The site on UPF0102 protein D6850_00035 from Roseovarius posed a mixed chemical problem. Its helices, strands and loops set nonpolar side chains, which favor burial, beside charged groups and exposed backbone, which need water or a polar partner. A binder had to cover the former without stranding the latter.

Target sequence: MMTMVLLDPVDGRRAPPVARRARGRRAYNSGLAAEERAVALYTAAGLRLLERRWRGASGEIDLILADGDEIVFAEVKQARTHDAAIASLRPEQMRRIHAAGSEYLERCPNGQLSEVRFDLAVVDGAGRCDIMEGAFSHF

Starting binder, a 63-residue minibinder: RRSRRRRRENNEELLEEAWERVLELLMALARAGGRHSPRRAAIMAEYERAAREFDRLLEELEQ

This is the structural model for those sequences.
């Protein structure tokens, strides 16, 4: 009997085991985008998603969120391991998210005086996402 | 003049080393347990200094 037609107790959102969707285990593990994993963690922590794949003249920002009055700019990196995702980072990516973030702030009520944070979300081959808050805030 | 070029070449090498240190510390942060542990806080402080050193070297090269 193929297990694809049976509900698999291993969902991509198993901790805590709250709601489960009627999906095959293989499709569930391979069908989620790394950005959706990061969005799920942010929204579970109470942040509001403002933009996905926002494009400015200076570049694209993967995720823009609000944590109260703080605007959070997040880059999402996926690889087989969290270390591999981090190892693939280049300085140009950090500079691009800063430049694009500054551009985005022009549309915010507080402009360049806005409270901001620059995060890195890393997703491994099993879909485990870790949000490294402020990873690019100190540049 | 020769010392200016030598200084720029040294700074480019230092910039590459500084970025490698930033990545190493990010990996250490990702592996650190306990969101409020003194160990994680120490790694974060070291990371902040490494990030500022990288930015300083980059600004120097872009003068």
């Amino acid at each position: 009997m193929m297990t694809m037609v049976l509900l698999d107790p291993v969902d991509g959102r198993r901790a805590p085991p709250v709601a489960r969707r009627a999906r095959g285990r293989r499709a569930y593990n391979s069908g989620l985008a790394a950005e959706e994993r990061a969005v799920a963690l942010y929204t579970a922590a109470g942040l509001r998603l403002l933009e996905r794949r926002w494009r400015g003249a200076s570049g694209e920002i993967d995720l823009i969120l609000a944590d109260g009055d703080e605007i959070v700019f997040a880059e999402v990196k996926q690889a087989r391991t969290h270390d591999a995702a981090i190892a693939s980072l280049r300085p140009e990516q950090m500079r691009r998210i800063h430049a694009a973030g500054s551009e985005y702030l022009e549309r915010c009520p507080n402009g360049q005086l806005s409270e901001v944070r620059f995060d890195l979300a890393v997703v491994d081959g099993a879909g485990r996402c870790d949000i490294m808050e402020g990873a690019f805030s100190h540049f | 003049r020769r010392s200016r070029r030598r200084r720029r070449e040294n700074n480019e090498e230092l910039l590459e080393e500084a970025w490698e240190r930033v990545l190493e510390l990010l990996m250490a942060l990702a592996r650190a347990g306990g969101r409020h542990s003194p160990r994680r806080a120490a790694i974060m402080a070291e990371y902040e200094r490494a990030a500022r050193e990288f930015d300083r070297l980059l600004e120097e090269l872009e003068q």

All structures and binding effects described here were computed, and only experiments could confirm them.

At the start, the binder's first helix laid Trp19, Leu23, Leu26 and Met27 across a target surface that included Ile86, Ala87 and Leu89. Its second helix ran past the target's His138, Phe139 and Arg95. A script chose each round's substitutions and applied them to the running best, initially this design. Residues numbered above 63 always belong to the target.

## Round 1: positions 48 and 54

Under Glu48→Asn and Phe54→Met, predicted binding was far worse. In the second helix, the shorter Asn48 still touched the target's His138 but lacked glutamate's hydrogen bond to it. Met54 kept Pro91 and Phe139 but gave up Met94, while Trp19 traded Phe139 for Met94 and Tyr47 left His138. Either the missing bond or the missing aromatic ring could have contributed, and the pair was discarded.

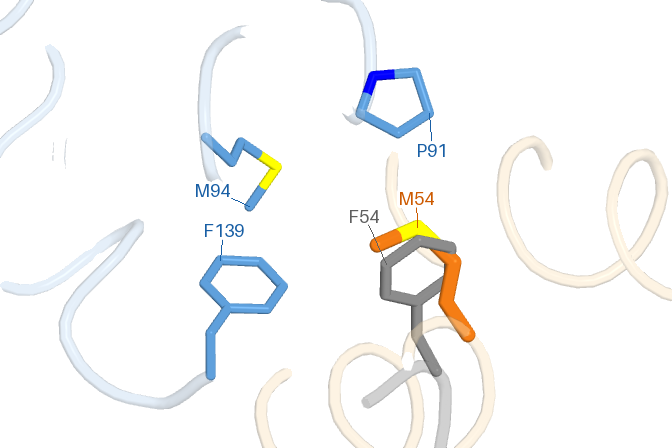
Phe54→Met beside the target's Pro91, Met94 and Phe139, with the old side chain gray, the new one orange and target residues blue, as in all close-ups. Dashes in these pictures mark polar contacts in a single prediction; only those that persist from model to model count as bonds in the text.

## Round 2: positions 27 and 51

With Met27→Tyr and Ala51→Pro, computed binding went down sharply. Tyr27 met the target's Asp83 and Ile86 but not Ala87, and Leu23 and Ala30 also lost contacts. Pro51 retained alanine's neighbors, His138 and Phe139. However, proline lacks the amide hydrogen that a helix needs, so it may have strained the second helix. Its effect could not be separated from tyrosine's, and neither was kept.

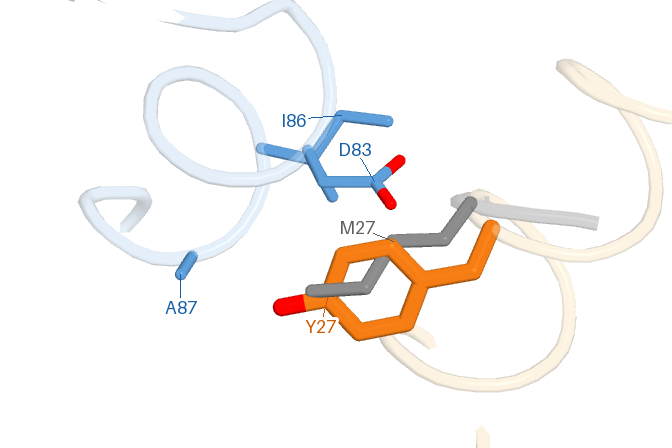
Met27→Tyr with the target's Asp83, Ile86 and Ala87.

## Round 3: positions 23 and 58

The Leu23→Phe, Leu58→Ala mutant was expected to bind far less avidly than the running best. Leu23 had rested against the target's Ala87 and Leu89, and Leu58 against Arg95. The mutant could not be placed reliably on the target, leaving no new contacts to interpret. Crowding by the ring or loss of leucine's surface was plausible, and both substitutions were dropped.

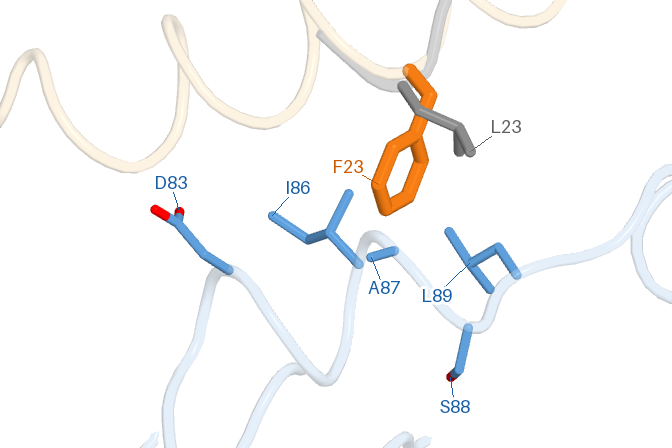
Leu23→Phe overlaid on the earlier design's pose, near the target's Asp83, Ile86, Ala87, Ser88 and Leu89.

## Round 4: position 51

Under Ala51→Lys, modelled binding was much worse. Alanine's methyl group had nestled against the target's His138 and Phe139, whereas lysine reached only Phe139. Farther away, Leu26 lost Met132 and the Glu62 salt bridge to Arg95 disappeared. A long, charged side chain probably fitted poorly where the helix approached the target so closely. Alanine stayed.

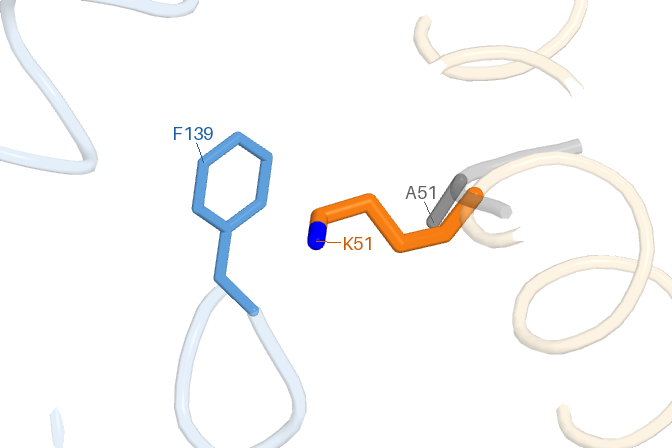
Ala51→Lys beside the target's Phe139, with the old binder superimposed on the new pose.

## Round 5: position 27

With Met27→Ile, predicted binding went up. Isoleucine kept the first helix's contacts with the target's Asp83 and Ile86 while relinquishing Ala87, so added contact did not explain the gain. Tyrosine had touched the same residues, suggesting that shape could matter: a compact, branched side chain has less freedom to lose on binding than methionine. This design became the running best.

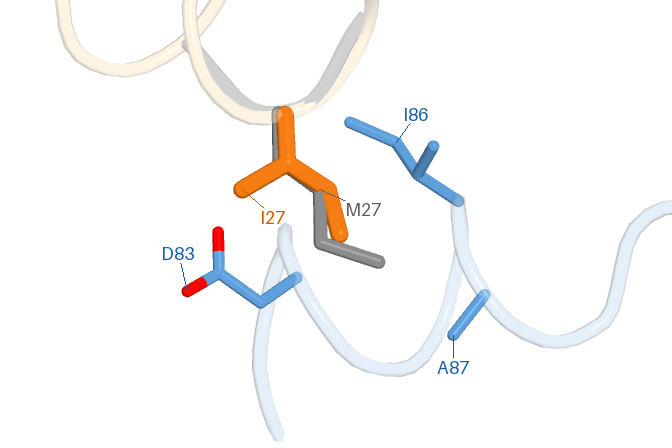
Met27→Ile with the target's Asp83, Ile86 and Ala87.

## Round 6: position 51

The Ala51→Trp mutant was predicted to bind less avidly than the running best. The indole touched the target's Phe136 and Phe139 in place of His138 and Phe139, and the binder settled differently. Leu26 gained Phe136, but Trp19 and Val22 lost Phe139 and Tyr47 no longer lay against Ala135. As with lysine, extra bulk here seemed to disturb contacts elsewhere, and it was rejected.

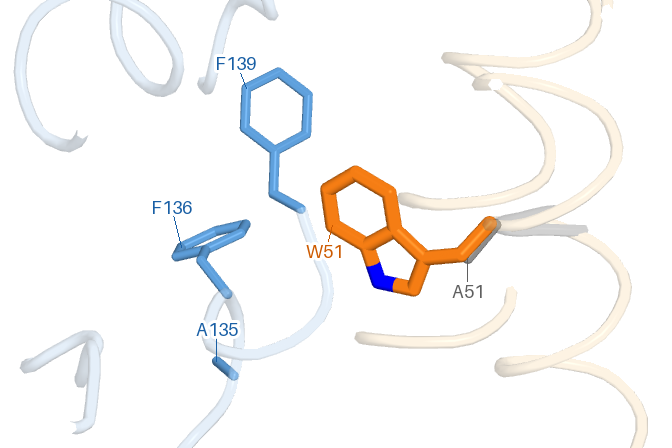
Ala51→Trp near the target's Ala135, Phe136 and Phe139, with the old binder superimposed on the new pose.

## Round 7: positions 23 and 30

Under Leu23→Lys and Ala30→Asn, computed binding was better. Leucine had offered only nonpolar contact with the target's Ala87 and Leu89. Lysine lay along Ile86 and Ala87 and hydrogen-bonded to the Ala87 backbone, illustrating how a hydrocarbon stem with a polar tip can serve a mixed surface. Asn30 preserved alanine's contact with Met132 and added a hydrogen bond to Asp130. Either could have helped, and both entered the running best.

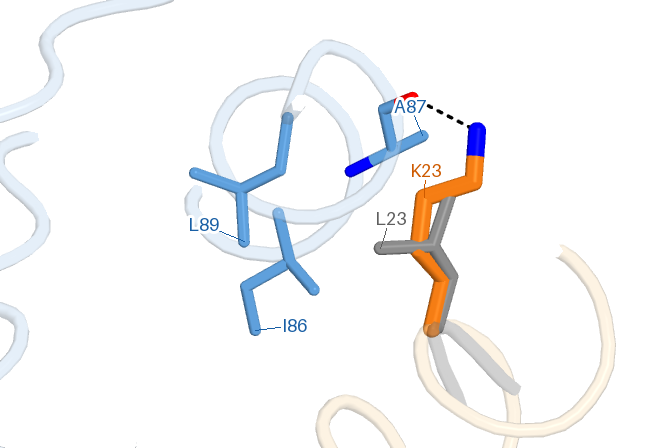
Leu23→Lys with the target's Ile86, Ala87 and Leu89.

## Round 8: position 55

With Asp55→Phe, modelled binding went down. Both side chains touched the target's Phe139, so the ring found no new partner. Meanwhile Val22 lost Phe139, Leu26 lost Ala135 and Tyr47 lost His138. The large ring may have disturbed how both helices met this loop, and aspartate was retained.

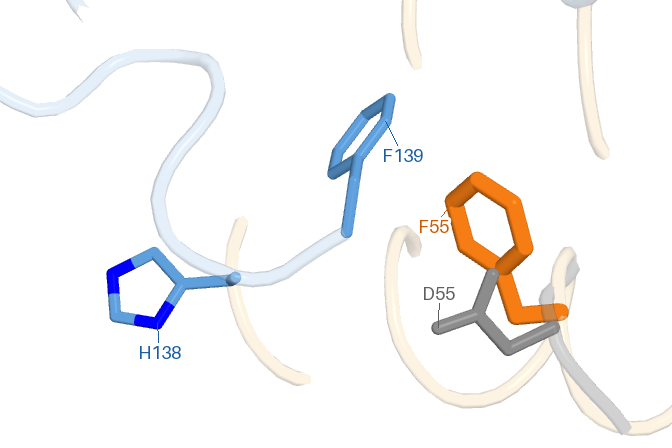
Asp55→Phe beside the target's His138 and Phe139.

## Round 9: positions 19 and 26

The Trp19→Phe, Leu26→Val mutant was expected to bind much less avidly than the running best. Phe19 kept tryptophan's neighbors on the target (Leu89, Arg90, Pro91, Met94 and Phe139), but without an indole NH it could not hydrogen-bond to the Leu89 backbone. The shorter Val26 held Ile86 and Met132 but missed Ala135. The binder moved, and although Lys23 picked up a bond to the Leu89 backbone, the Phe54–Met94 contact and Glu62–Arg95 salt bridge were lost. Neither substitution could be blamed alone, and neither was kept.

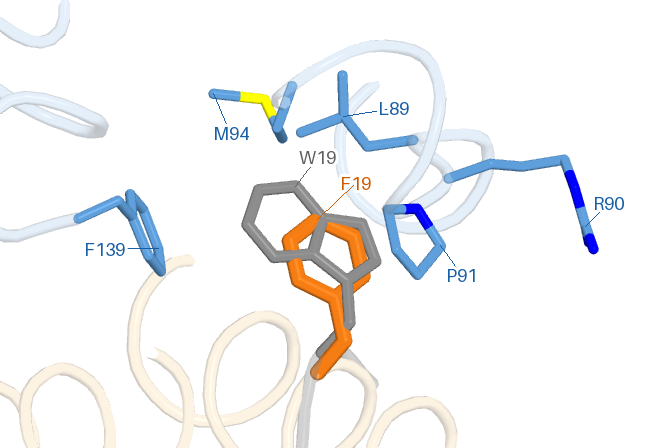
Trp19→Phe among the target's Leu89, Arg90, Pro91, Met94 and Phe139, with the old binder superimposed on the new pose.

## Round 10: position 55

Under Asp55→Ile, predicted binding was essentially unaffected. Isoleucine touched the target's Phe139 as aspartate had, and Phe54 slipped away from Met94. The charge therefore seemed dispensable, making size or shape a likelier problem for phenylalanine than its nonpolar character. The running best was unchanged.

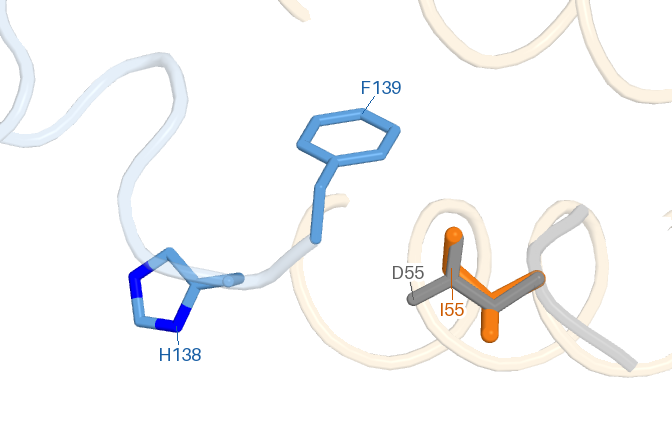
Asp55→Ile beside the target's His138 and Phe139.

## Round 11: position 48

With Glu48→His, computed binding stayed about level. In the running best, Glu48 now touched the target's His138 without a hydrogen bond. Histidine supplied one, but Tyr47 lost its own contact with His138. The changes may have offset each other, or a bond here may have been worth little. Glutamate stayed.

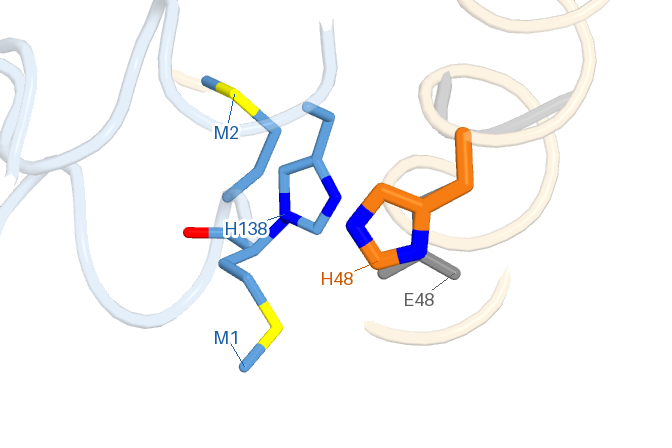
Glu48→His near the target's Met1, Met2 and His138, with the old binder superimposed on the new pose.

## Round 12: positions 6 and 47

The Arg6→Gly, Tyr47→His mutant was predicted to bind about as well as the running best. Position 6, early in the first helix, made no lasting contact with the target in either form. His47 preserved tyrosine's hydrogen bond to the target's Ala135 backbone but lost contact with His138. The smaller ring appeared tolerable, though the pair was not adopted.

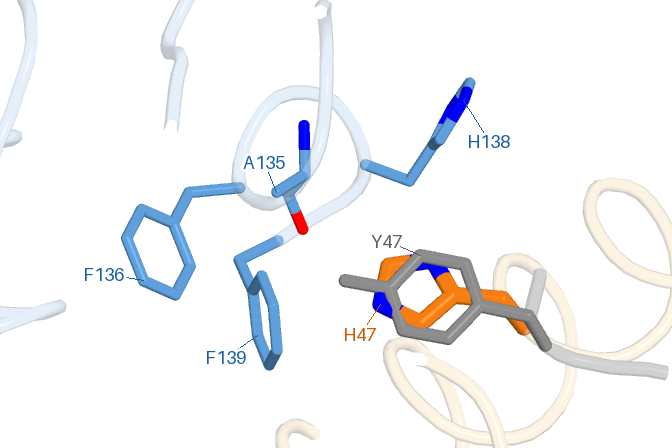
Tyr47→His near the target's Ala135, Phe136, His138 and Phe139.

## Round 13: positions 31 and 47

Under Arg31→His and Tyr47→Met, modelled binding was little changed. His31 replaced a salt bridge to the target's Asp83 with a hydrogen bond. Met47 only grazed Ala135 and His138, forfeiting tyrosine's backbone bond. Elsewhere, Leu29 met Met132, Asn30 switched its hydrogen bond from Asp130 to His82, and Arg40 bonded to the Glu133 backbone. These gains may have compensated, but the running best stood.

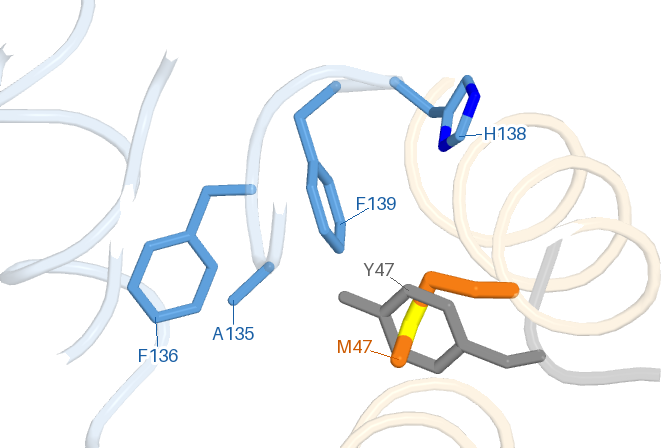
Tyr47→Met near the target's Ala135, Phe136, His138 and Phe139.

## Round 14: positions 29 and 47

With Leu29→Ala and Tyr47→His, predicted binding went up. Position 29 only brushed the target's Met132 before and after. His47 kept the Ala135 backbone bond and lay against Ala135 instead of His138. Asn30 gained a hydrogen bond to His82 and Arg40 a salt bridge to Asp130, while Phe54 lost Met94. Since His47 had brought no gain alongside Gly6, trimming Leu29 may have helped these polar groups settle, although Ala29 was never tested alone. Both substitutions joined the running best.

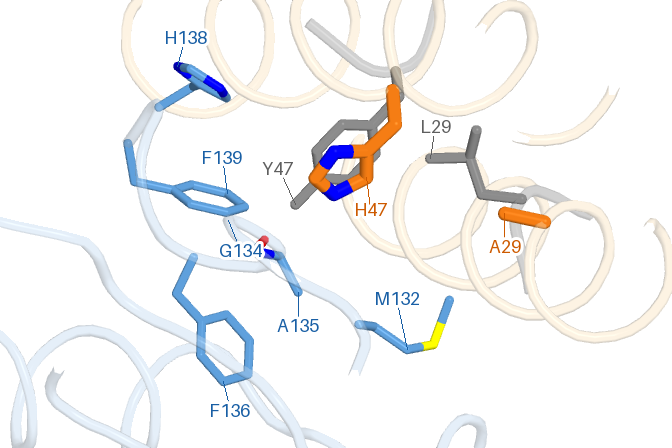
Leu29→Ala and Tyr47→His with the target's Met132, Gly134, Ala135, Phe136, His138 and Phe139.

## Round 15: positions 27 and 40

The Ile27→Met, Arg40→Ile mutant was expected to bind less avidly than the running best. Methionine regained the target's Ala87, and Trp19 picked up Met94. Ile40, in the second helix, could replace neither arginine's salt bridge to Asp130 nor its hydrogen bond to the Ile131 backbone, and made no persistent contact. Because methionine had already fared worse than isoleucine at position 27, the decline could not be assigned to Ile40 alone. Both were discarded.

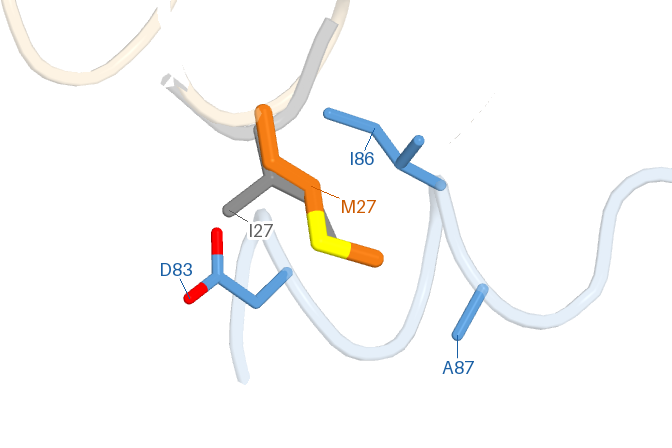
Ile27→Met with the target's Asp83, Ile86 and Ala87.

## Round 16: positions 54 and 62

Under Phe54→Ile and Glu62→Phe, computed binding was worse. Phe54 had spanned the target's Pro91 and Phe139, whereas isoleucine reached only Phe139. Phe62 gave up the salt bridge to Arg95 without finding a stable partner, and Leu58 also left Arg95. Together the substitutions probably loosened the end of the second helix, and they were not kept.

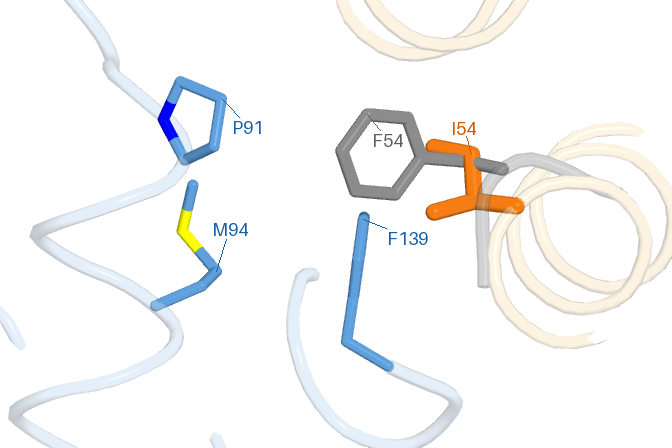
Phe54→Ile near the target's Pro91, Met94 and Phe139.

## What the target favored

The best design overall came from round 14 and carried Leu23→Lys, Met27→Ile, Leu29→Ala, Ala30→Asn and Tyr47→His. It was predicted to bind far better than the start, with a confidently modelled interface.

Final binder: RRSRRRRRENNEELLEEAWERVKELLIAANRAGGRHSPRRAAIMAEHERAAREFDRLLEELEQ

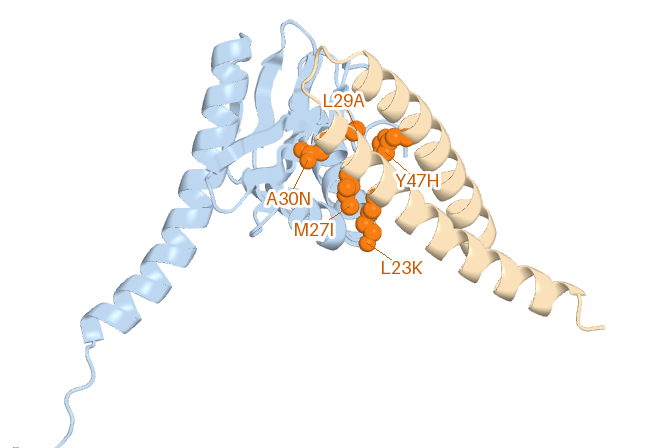
The whole final complex, with the target pale blue, the binder pale orange and side chains that differ from the start as orange spheres.

The predictions favored a nonpolar center. The binder's Trp19, Val22, Ala51 and Phe54 gathered around the target's Phe139, with Trp19 also bonding to the Leu89 backbone, while Leu26 and a compact Ile27 covered Ile86. Support for Trp19, Leu26 and Phe54 came from paired substitutions, leaving their individual worth uncertain.

Around that center, the favored design offered polar partners: Lys23 for the target's Ala87 backbone, Asn30 for His82 and Asp130, and Arg40 for Asp130 and the Ile131 backbone. His47, adopted with a small Ala29, bonded to the Ala135 backbone. Arg31, Arg35 and Glu62 formed salt bridges with Asp83, Glu133 and Arg95, respectively. Binder positions 31, 47 and 48 tolerated some variation, and position 55 accepted isoleucine.

The clearest things to avoid were bulky replacements for Ala51 and phenylalanine at position 55. Variants that removed the aromatic ring at 54, shrank 19 and 26 together, or replaced Arg40 or Glu62 with nonpolar residues were also disfavored. Overall, the predictions favored side chains sized to their space, with polar groups placed where the target could pair with them.